Mutating a nanobody against a phage head tail connector protein

The target is the Head Tail Connector Protein from an unclassified Caudoviricetes virus: MTNYTDYDFYKNIYKGDMPETDFNKVIVRASYEVQKNIFNRDIKGYEDEVQMATCSVADILLKVEQLENKKDTILSNNNLKSESVGDYSRTFDTLGIDNVNVEISNQKEKIKEKLRRYLLHTGLLYRGV

The starting nanobody, numbered sequentially along its chain, is: QVQLVESGGGSVQAGGSLRLSCAASGNTSSIKMMGWFRQAPGKEREGVAALHPRYRYAYYADSVKGRFTVSLDNAKNTVYLQMNSLKPEDTALYYCAAKESSFLRGLLSPSKYDYWGQGTQVTVSA

Modelled complex:
């Protein structure tokens, strides 16, 4: 799949803050999320709107990835803090994981909001087909 | 069908200024980006400047940055290239170009542009 936008648009028009290496990590998935929601429609005439939408989704997906990495770190630290040898038990910080999971869910809900913000007026989101 | 017509070329001494115009006609609503290109004798056509009119984003080749400015008159469907502090190496045939894509990859690459004017000559004497 061809990406809907590139780093030059992200940096210079969208005015995004992520480094290019991070943008490259998320751009394919961001483009796919947009493509699904516009049902692979032809974007001719709306390239600016689709590129803006894709940039905003890319920001969200990078944040989600960072939160997933934070959760993995918490889980690794819990494994290192405890062991099971007879009377020992494992200790987990489930409150920290729960807080991270809530934030991940909030970020994913923002994807729908960003898509409507940039694309609602274009007709590309119409689901009557 | 988009037609581009350049004007404003001419001869000037080094250090002088010229303003080129590019008038667009036809199905101009399909145009998403405009560019200025130049070609000196014996050289390849090179990008000079590009404009994304909707977001007022302009990009310049390093050789002209700080000396050249692009601008747009929406009412006349006309893009301008203000060329200041001209040098003999700026001598070239200058082309206006337009593309229907708003992607920024290859902003100054001639192969990315769909429509071309016939060019206007700029000559800068030492």
């Amino acid at each position: 799949m061809t990406n809907y936008t590139d780093y030059d648009f992200y940096k210079n028009i969208y005015k995004g803050d992520m480094p290019e290496t991070d943008f490259n990590k998320v751009i394919v998935r961001a483009s796919y999320e947009v493509q699904k929601n516009i049902f692979n429609r032809d974007i001719k005439g709306y390239e600016d709107e689709v590129q803006m939408a894709t940039c905003s989704v890319a920001d969200i997906l990078l944040k989600v990835e960072q939160l997933e990495n934070k959760k993995d770190t918490i889980l690794s630290n819990n494994n290192l803090k405890s062991e099971s040898v007879g009377d020992y038990s494992r200790t987990f910080d489930t409150l920290g994981i729960d807080n991270v999971n809530v934030e991940i869910s909030n970020q994913k809900e923002k994807i729908k909001e960003k898509l409507r913000r940039y694309l609602l007026h274009t007709g590309l989101l119409y689901r009557g087909v | 069908q988009v037609q581009l017509v350049e004007s404003g070329g001419g001869s000037v001494q080094a250090g002088g200024s010229l303003r080129l115009s590019c008038a667009a006609s036809g199905n101009t609503s399909s145009i998403k980006m405009m560019g200025w290109f130049r070609q000196a004798p014996g050289k390849e056509r090179e990008g000079v400047a590009a404009l994304h009119p909707r977001y007022r984003y302009a990009y310049y080749a390093d050789s002209v940055k700080g000396r050249f400015t692009v601008s747009l008159d929406n009412a006349k469907n006309t893009v301008y290239l203000q060329m200041n502090s001209l040098k003999p190496e700026d001598t070239a045939l200058y082309y206006c170009a337009a593309k229907e894509s708003s992607f920024l990859r290859g902003l100054l690459s001639p192969s990315k542009y769909d429509y071309w004017g016939q060019g206007t000559q700029v000559t800068v004497s030492a």

All structures and binding outcomes here come from computational prediction, and none has been measured.

The first candidate combines M33F and M34V in the nanobody's CDR1, where neither methionine touches the target steadily. Predicted binding is sharply reduced, and the model cannot place the binder reliably. The contacts do not explain this, though the altered shapes may disturb the loop's support. The starting design remains the parent.

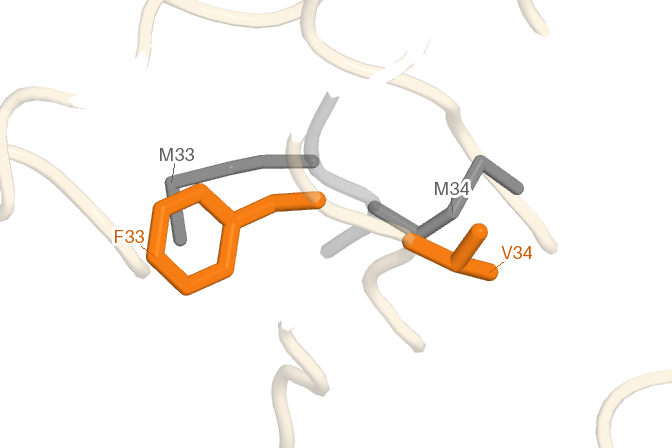
M33F and M34V, with old side chains gray and new ones orange; target residues, blue in other close-ups, are too distant to appear. The close-ups each come from a single predicted structure, whose polar contacts are dashed; the text follows the consensus of the predictions, so the two can differ.

Also in CDR1, K32R replaces a lysine that rests against G45 in a target loop. This candidate is predicted to bind better and becomes the parent. Arginine keeps the contact and hydrogen bonds to the G45 backbone, probably helped by its longer reach and broad guanidinium group. In the binder's CDR3, F103 gains contact with target Y4, and L104 forms a backbone hydrogen bond to target D6.

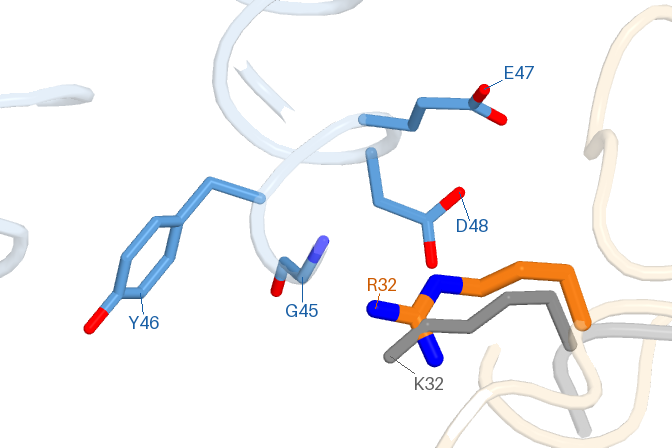
K32R beside target G45, Y46, E47 and D48.

L107A shortens a CDR3 leucine that has no lasting contact with the target. Predicted binding is essentially unchanged, so the parent keeps its leucine. Alanine also stays clear of the target, and the bond from binder L104 to target D6 disappears at no evident cost.

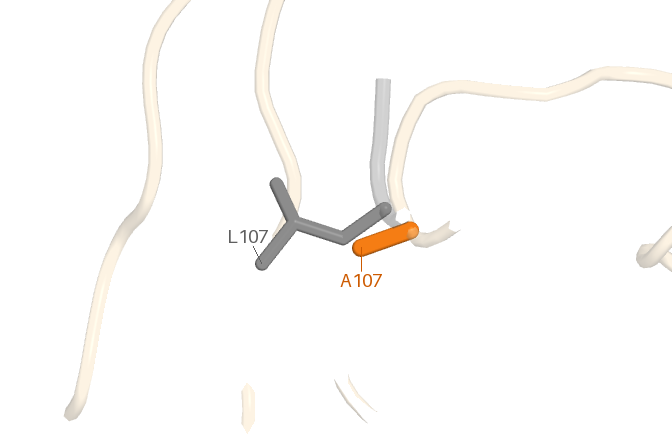
L107A, with no target residue near enough to draw.

F103A removes the CDR3 ring that lies against target M1, Y4 and Q51. The candidate is far inferior by the score and is set aside, with no dependable binding arrangement. A methyl group presumably cannot cover the surface that phenylalanine spans between the target's N terminus and the helix carrying Q51.

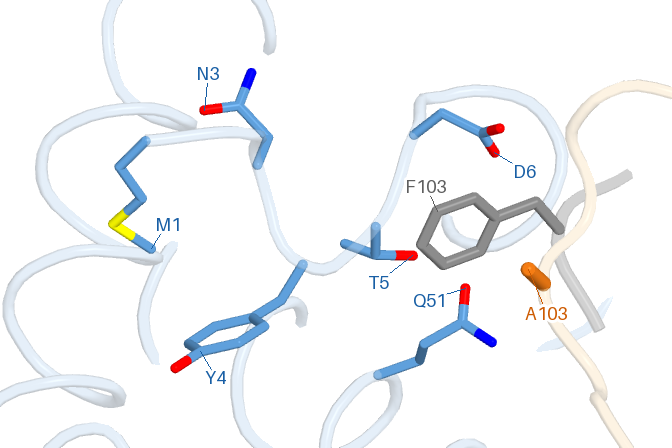
F103A near target M1, Y4 and Q51.

Y55N and Y57Q replace two CDR2 tyrosines with amides. Y55 contacts target I13 and D48, while Y57 contacts N12 and I13. Predicted binding falls steeply, the binder's placement becomes uncertain, and the parent stands. Small polar groups are likely poor partners for hydrophobic I13, although this pair cannot show which mutation matters more.

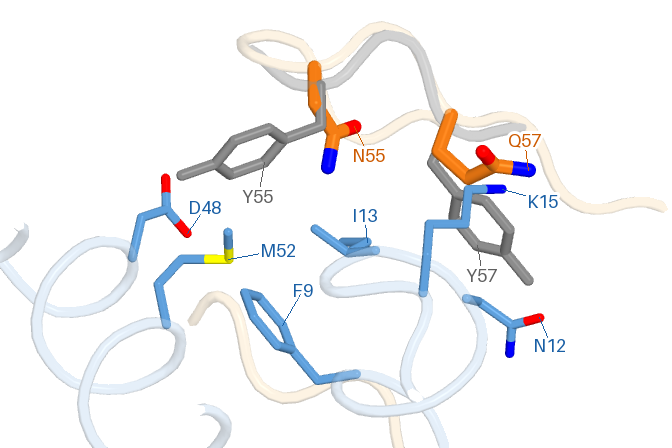
Y55N and Y57Q, overlaid on the parent's pose, near target N12, I13 and D48.

S102N and F103Q alter neighbors in CDR3. S102 hydrogen bonds to target D48 and Q51 and makes a backbone hydrogen bond with E47, while F103 covers M1, Y4 and Q51. The candidate is predicted to bind much worse and is dropped, as no convincing complex emerges. Asparagine may crowd the serine's site, but losing the ring could be enough by itself.

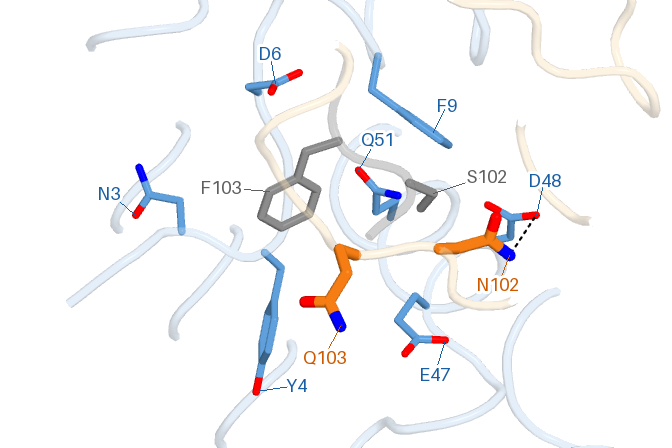
S102N and F103Q near target Y4, E47, D48 and Q51.

S30D and S102D place aspartate at a CDR1 position without steady target contact and at the serine bonded to E47, D48 and Q51. Predicted binding is greatly reduced, with no trustworthy docking, and neither mutation is kept. A carboxylate beside the target's acidic E47 and D48 would plausibly be repelled, though a contribution from S30D cannot be excluded.

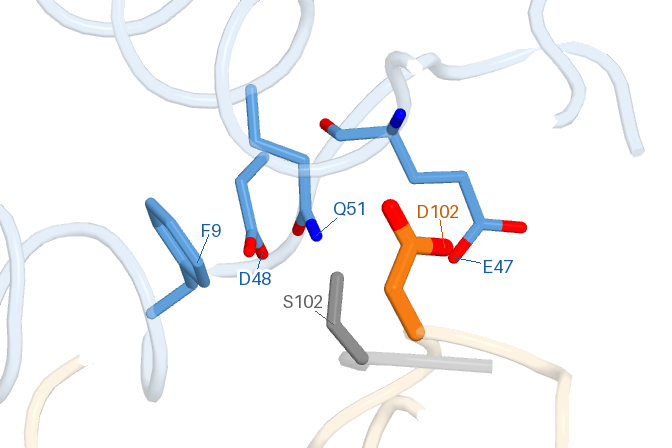
S102D, overlaid on the parent's pose, near target E47, D48 and Q51.

S102Q changes only the serine that bonds to E47, D48 and Q51. This candidate ranks far below the parent by the score and is discarded without a well-defined interface. Glutamine is neutral and can form hydrogen bonds, so polarity alone appears insufficient. The site probably needs a short side chain that lets the loop sit close to the target helix.

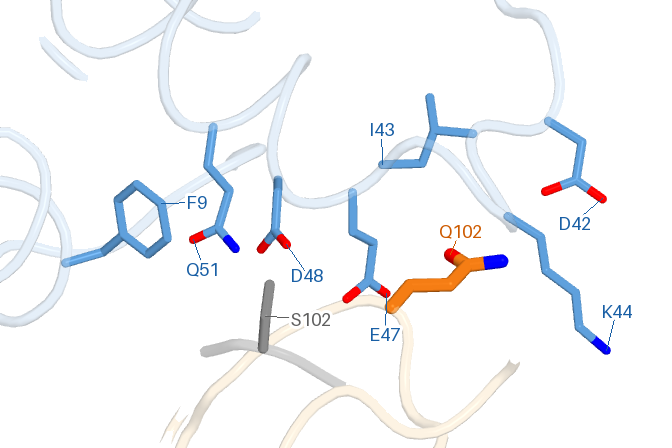
S102Q, overlaid on the parent's pose, near target E47, D48 and Q51.

F103S puts a small hydroxyl side chain in place of the ring touching M1, Y4 and Q51. Predicted binding is again much reduced, the complex is unresolved, and phenylalanine stays. Since both alanine and serine fare badly here, the likely common cause is the loss of a broad nonpolar surface.

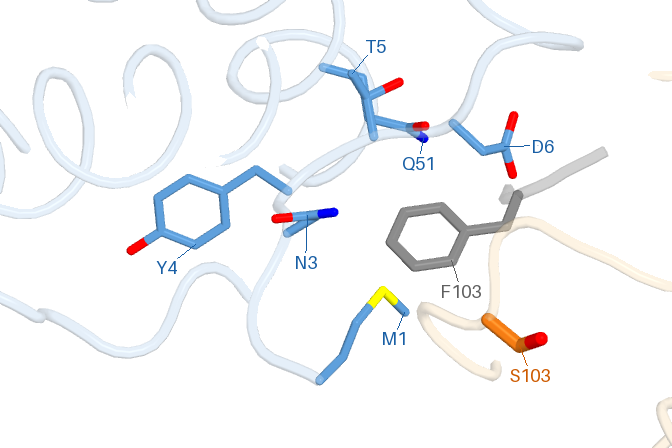
F103S, overlaid on the parent's pose, near target M1, Y4 and Q51.

In CDR2, H52D replaces a histidine that leans on target I13 and hydrogen bonds to D48. The candidate is predicted to bind far worse and is not retained; the model finds no credible fit. Histidine offers both a ring and a hydrogen bond donor, whereas aspartate offers neither and would bring negative charge toward D48.

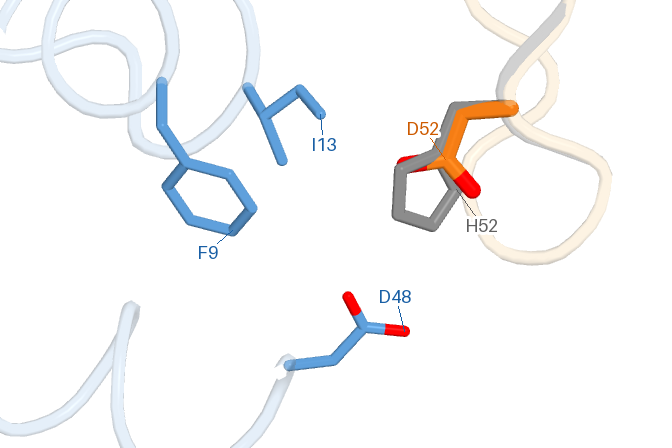
H52D, overlaid on the parent's pose, near target F9, I13 and D48.

R32E reverses the charge of the CDR1 residue that touches G45 and bonds to its backbone. Predicted binding drops heavily, leaving the binder's position in doubt, so arginine is kept. Glutamate cannot donate that hydrogen bond, and nearby target E47 and D48 probably repel it. This fits the better showing of both lysine and arginine.

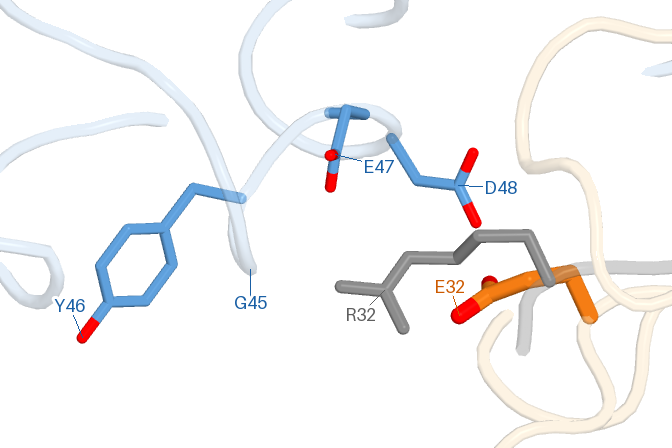
R32E beside target G45, Y46, E47 and D48.

Y55N, now on its own, removes the CDR2 ring lying against I13 and D48. The candidate is far inferior by the score, lacks a reliable docked structure, and is passed over. This mutation could therefore account for the result of its earlier pairing with Y57Q. Asparagine is probably too small and polar to cover I13.

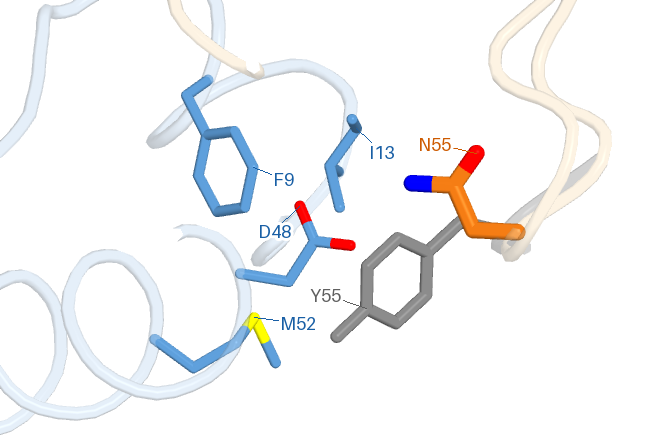
Y55N, overlaid on the parent's pose, near target I13, D48 and M52.

P53L and Y59K change two CDR2 residues, neither in regular contact with the target. Predicted binding is improved, and this candidate becomes the parent. K59 forms a salt bridge with D8 on a target helix, while L53 stays out of contact. Binder F103 now meets E47, although R32 lets go of G45 and binder R54 no longer nestles against D48, keeping its salt bridges. The new charge pair is an appealing explanation, but replacing proline may also relax the loop, and the two effects are not separated.

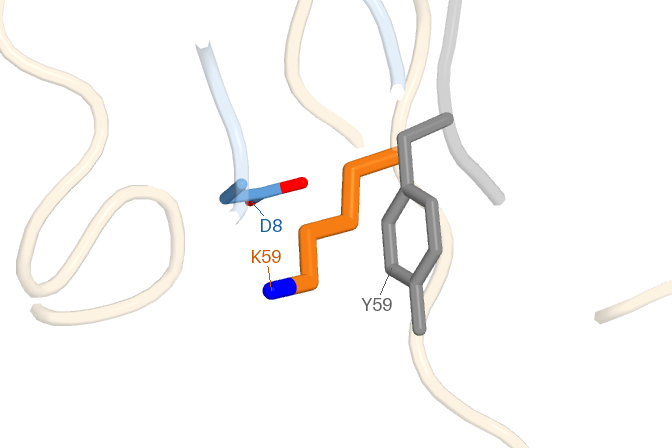
Y59K beside target D8.

R54K and Y57F are conservative substitutions in CDR2. R54 forms salt bridges with target D48 and E49; Y57 now hydrogen bonds to D8 and N12 while lying against N12 and I13. The candidate is predicted to bind worse and is not adopted. K54 only grazes the two acids, and F57 keeps the ring contacts without the hydrogen bonds. The K59 salt bridge and F103's contact with E47 also go, while R32 regains its bond to G45 and F103 reaches Y4 and T5. Both the guanidinium and the hydroxyl may matter, but their shares are unknown.

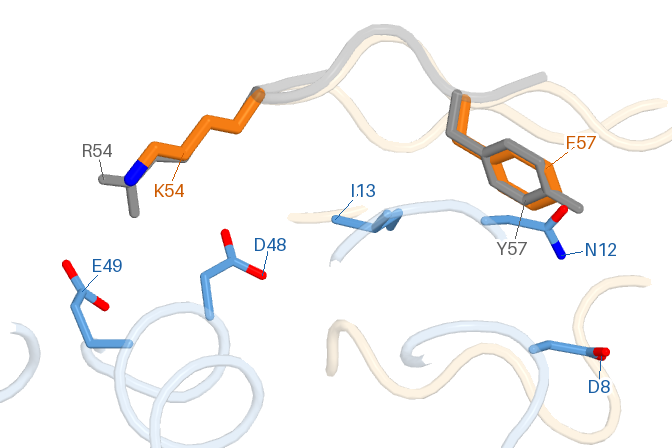
R54K and Y57F near target D8, N12, I13, D48 and E49.

Y57T alone exchanges the tyrosine engaging D8, N12 and I13 for a short, branched alcohol. Predicted binding is greatly reduced, and the parent is retained. The binder shifts, with T57 bonding to the I13 backbone and touching I13 and K15. Binder R32 pairs with D48, and H52 and R54 settle against D48 and E49 respectively. However, Y55 leaves I13, and salt bridges from R54 to D48 and from binder E100 to target K44 break. Threonine seems too short to preserve the arrangement that tyrosine supports.

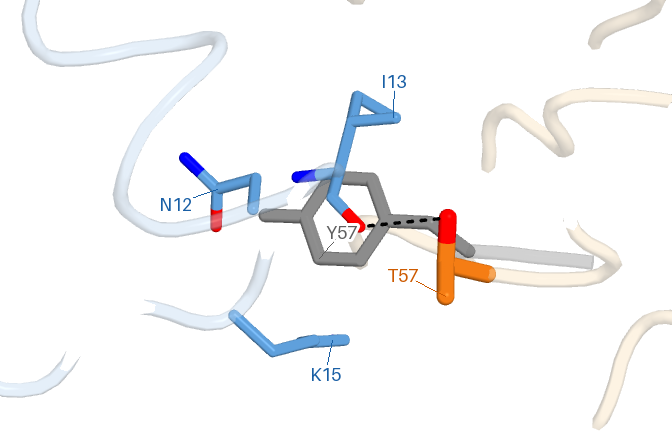
Y57T near target N12, I13 and K15, with the parent overlaid on the new pose.

L107A returns on the parent carrying L53 and K59, where the leucine still has no steady target contact. The candidate is superior by the score and becomes the parent. A107 does not engage the target either, and the only gain is that binder Y57 now rests against D8. The contacts do not clearly explain the improvement, and the earlier neutral result suggests an indirect effect that depends on the surrounding sequence.

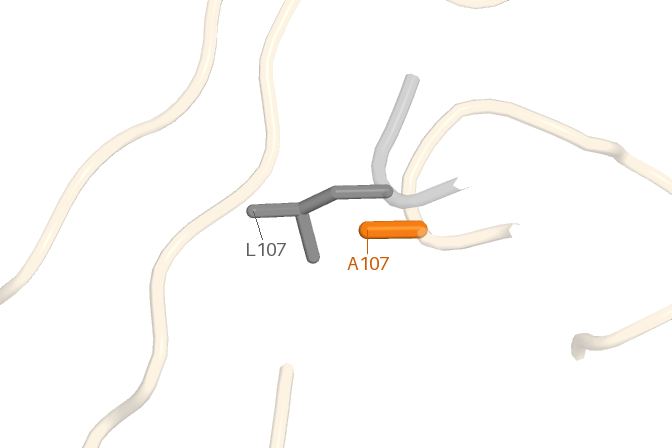
L107A, with no target residue in range.

S102K and F103N replace the serine bonded to E47, D48 and Q51 and the phenylalanine now lying on E47 and Q51. The candidate is predicted to bind much worse, with no settled binding mode, and is left behind. Lysine's charge might suit the nearby acids, but its length probably crowds the site, and loss of the ring is an equally plausible cause.

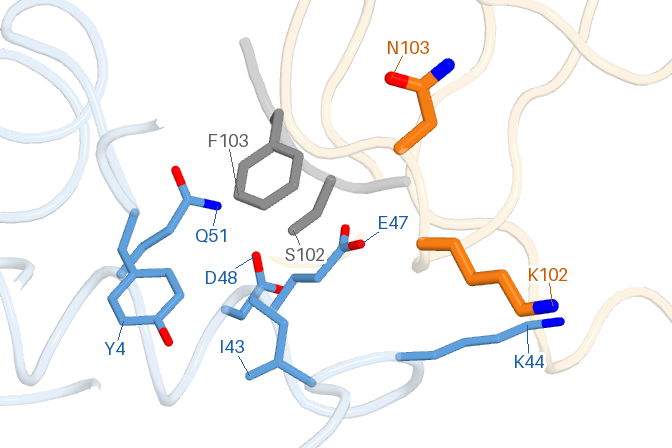
S102K and F103N, overlaid on the parent's pose, near target E47, D48 and Q51.

The best design carries K32R, P53L, Y59K and L107A. It has a confidently modelled interface and is predicted to bind far better than the start: QVQLVESGGGSVQAGGSLRLSCAASGNTSSIRMMGWFRQAPGKEREGVAALHLRYRYAKYADSVKGRFTVSLDNAKNTVYLQMNSLKPEDTALYYCAAKESSFLRGALSPSKYDYWGQGTQVTVSA

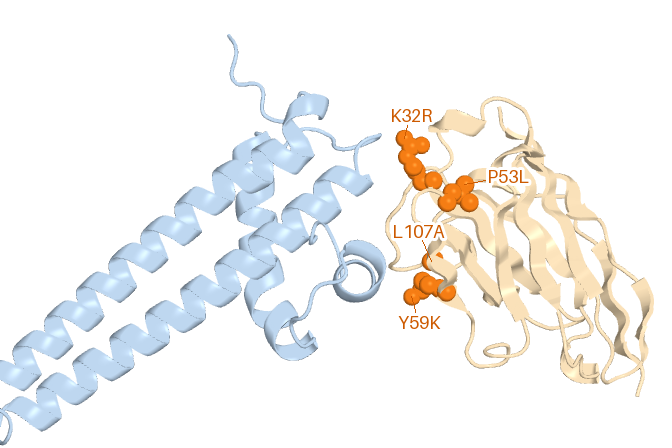
The final complex, with the target pale blue, the binder pale orange and the mutated side chains as orange spheres.

Against this target, the predictions favor a binder that covers the hydrophobic patch around I13 and satisfies the acids bordering it. In CDR2, H52, Y55 and Y57 supply rings against I13, with H52 also bonding to D48 and Y57 to D8 and N12. Positive side chains complement the acids, R54 at D48 and E49 and K59 at D8. Arginine is the preferred residue tried at binder position 32, although its contact with G45 does not persist.

In CDR3, the predictions favor a small hydrogen bonding serine at 102 and a large aromatic side chain at 103, both set against the helix bearing E47 and Q51. Untested but present in the final model are L104 against target D8, F9 and I13, E100 paired with K44, S101 bonded to E47, and R105 bonded to N3 and D6. The changes to avoid are acids facing E47 and D48, a longer side chain at 102, small replacements for the rings at 55, 57 and 103, and the paired mutation of M33 and M34 to phenylalanine and valine.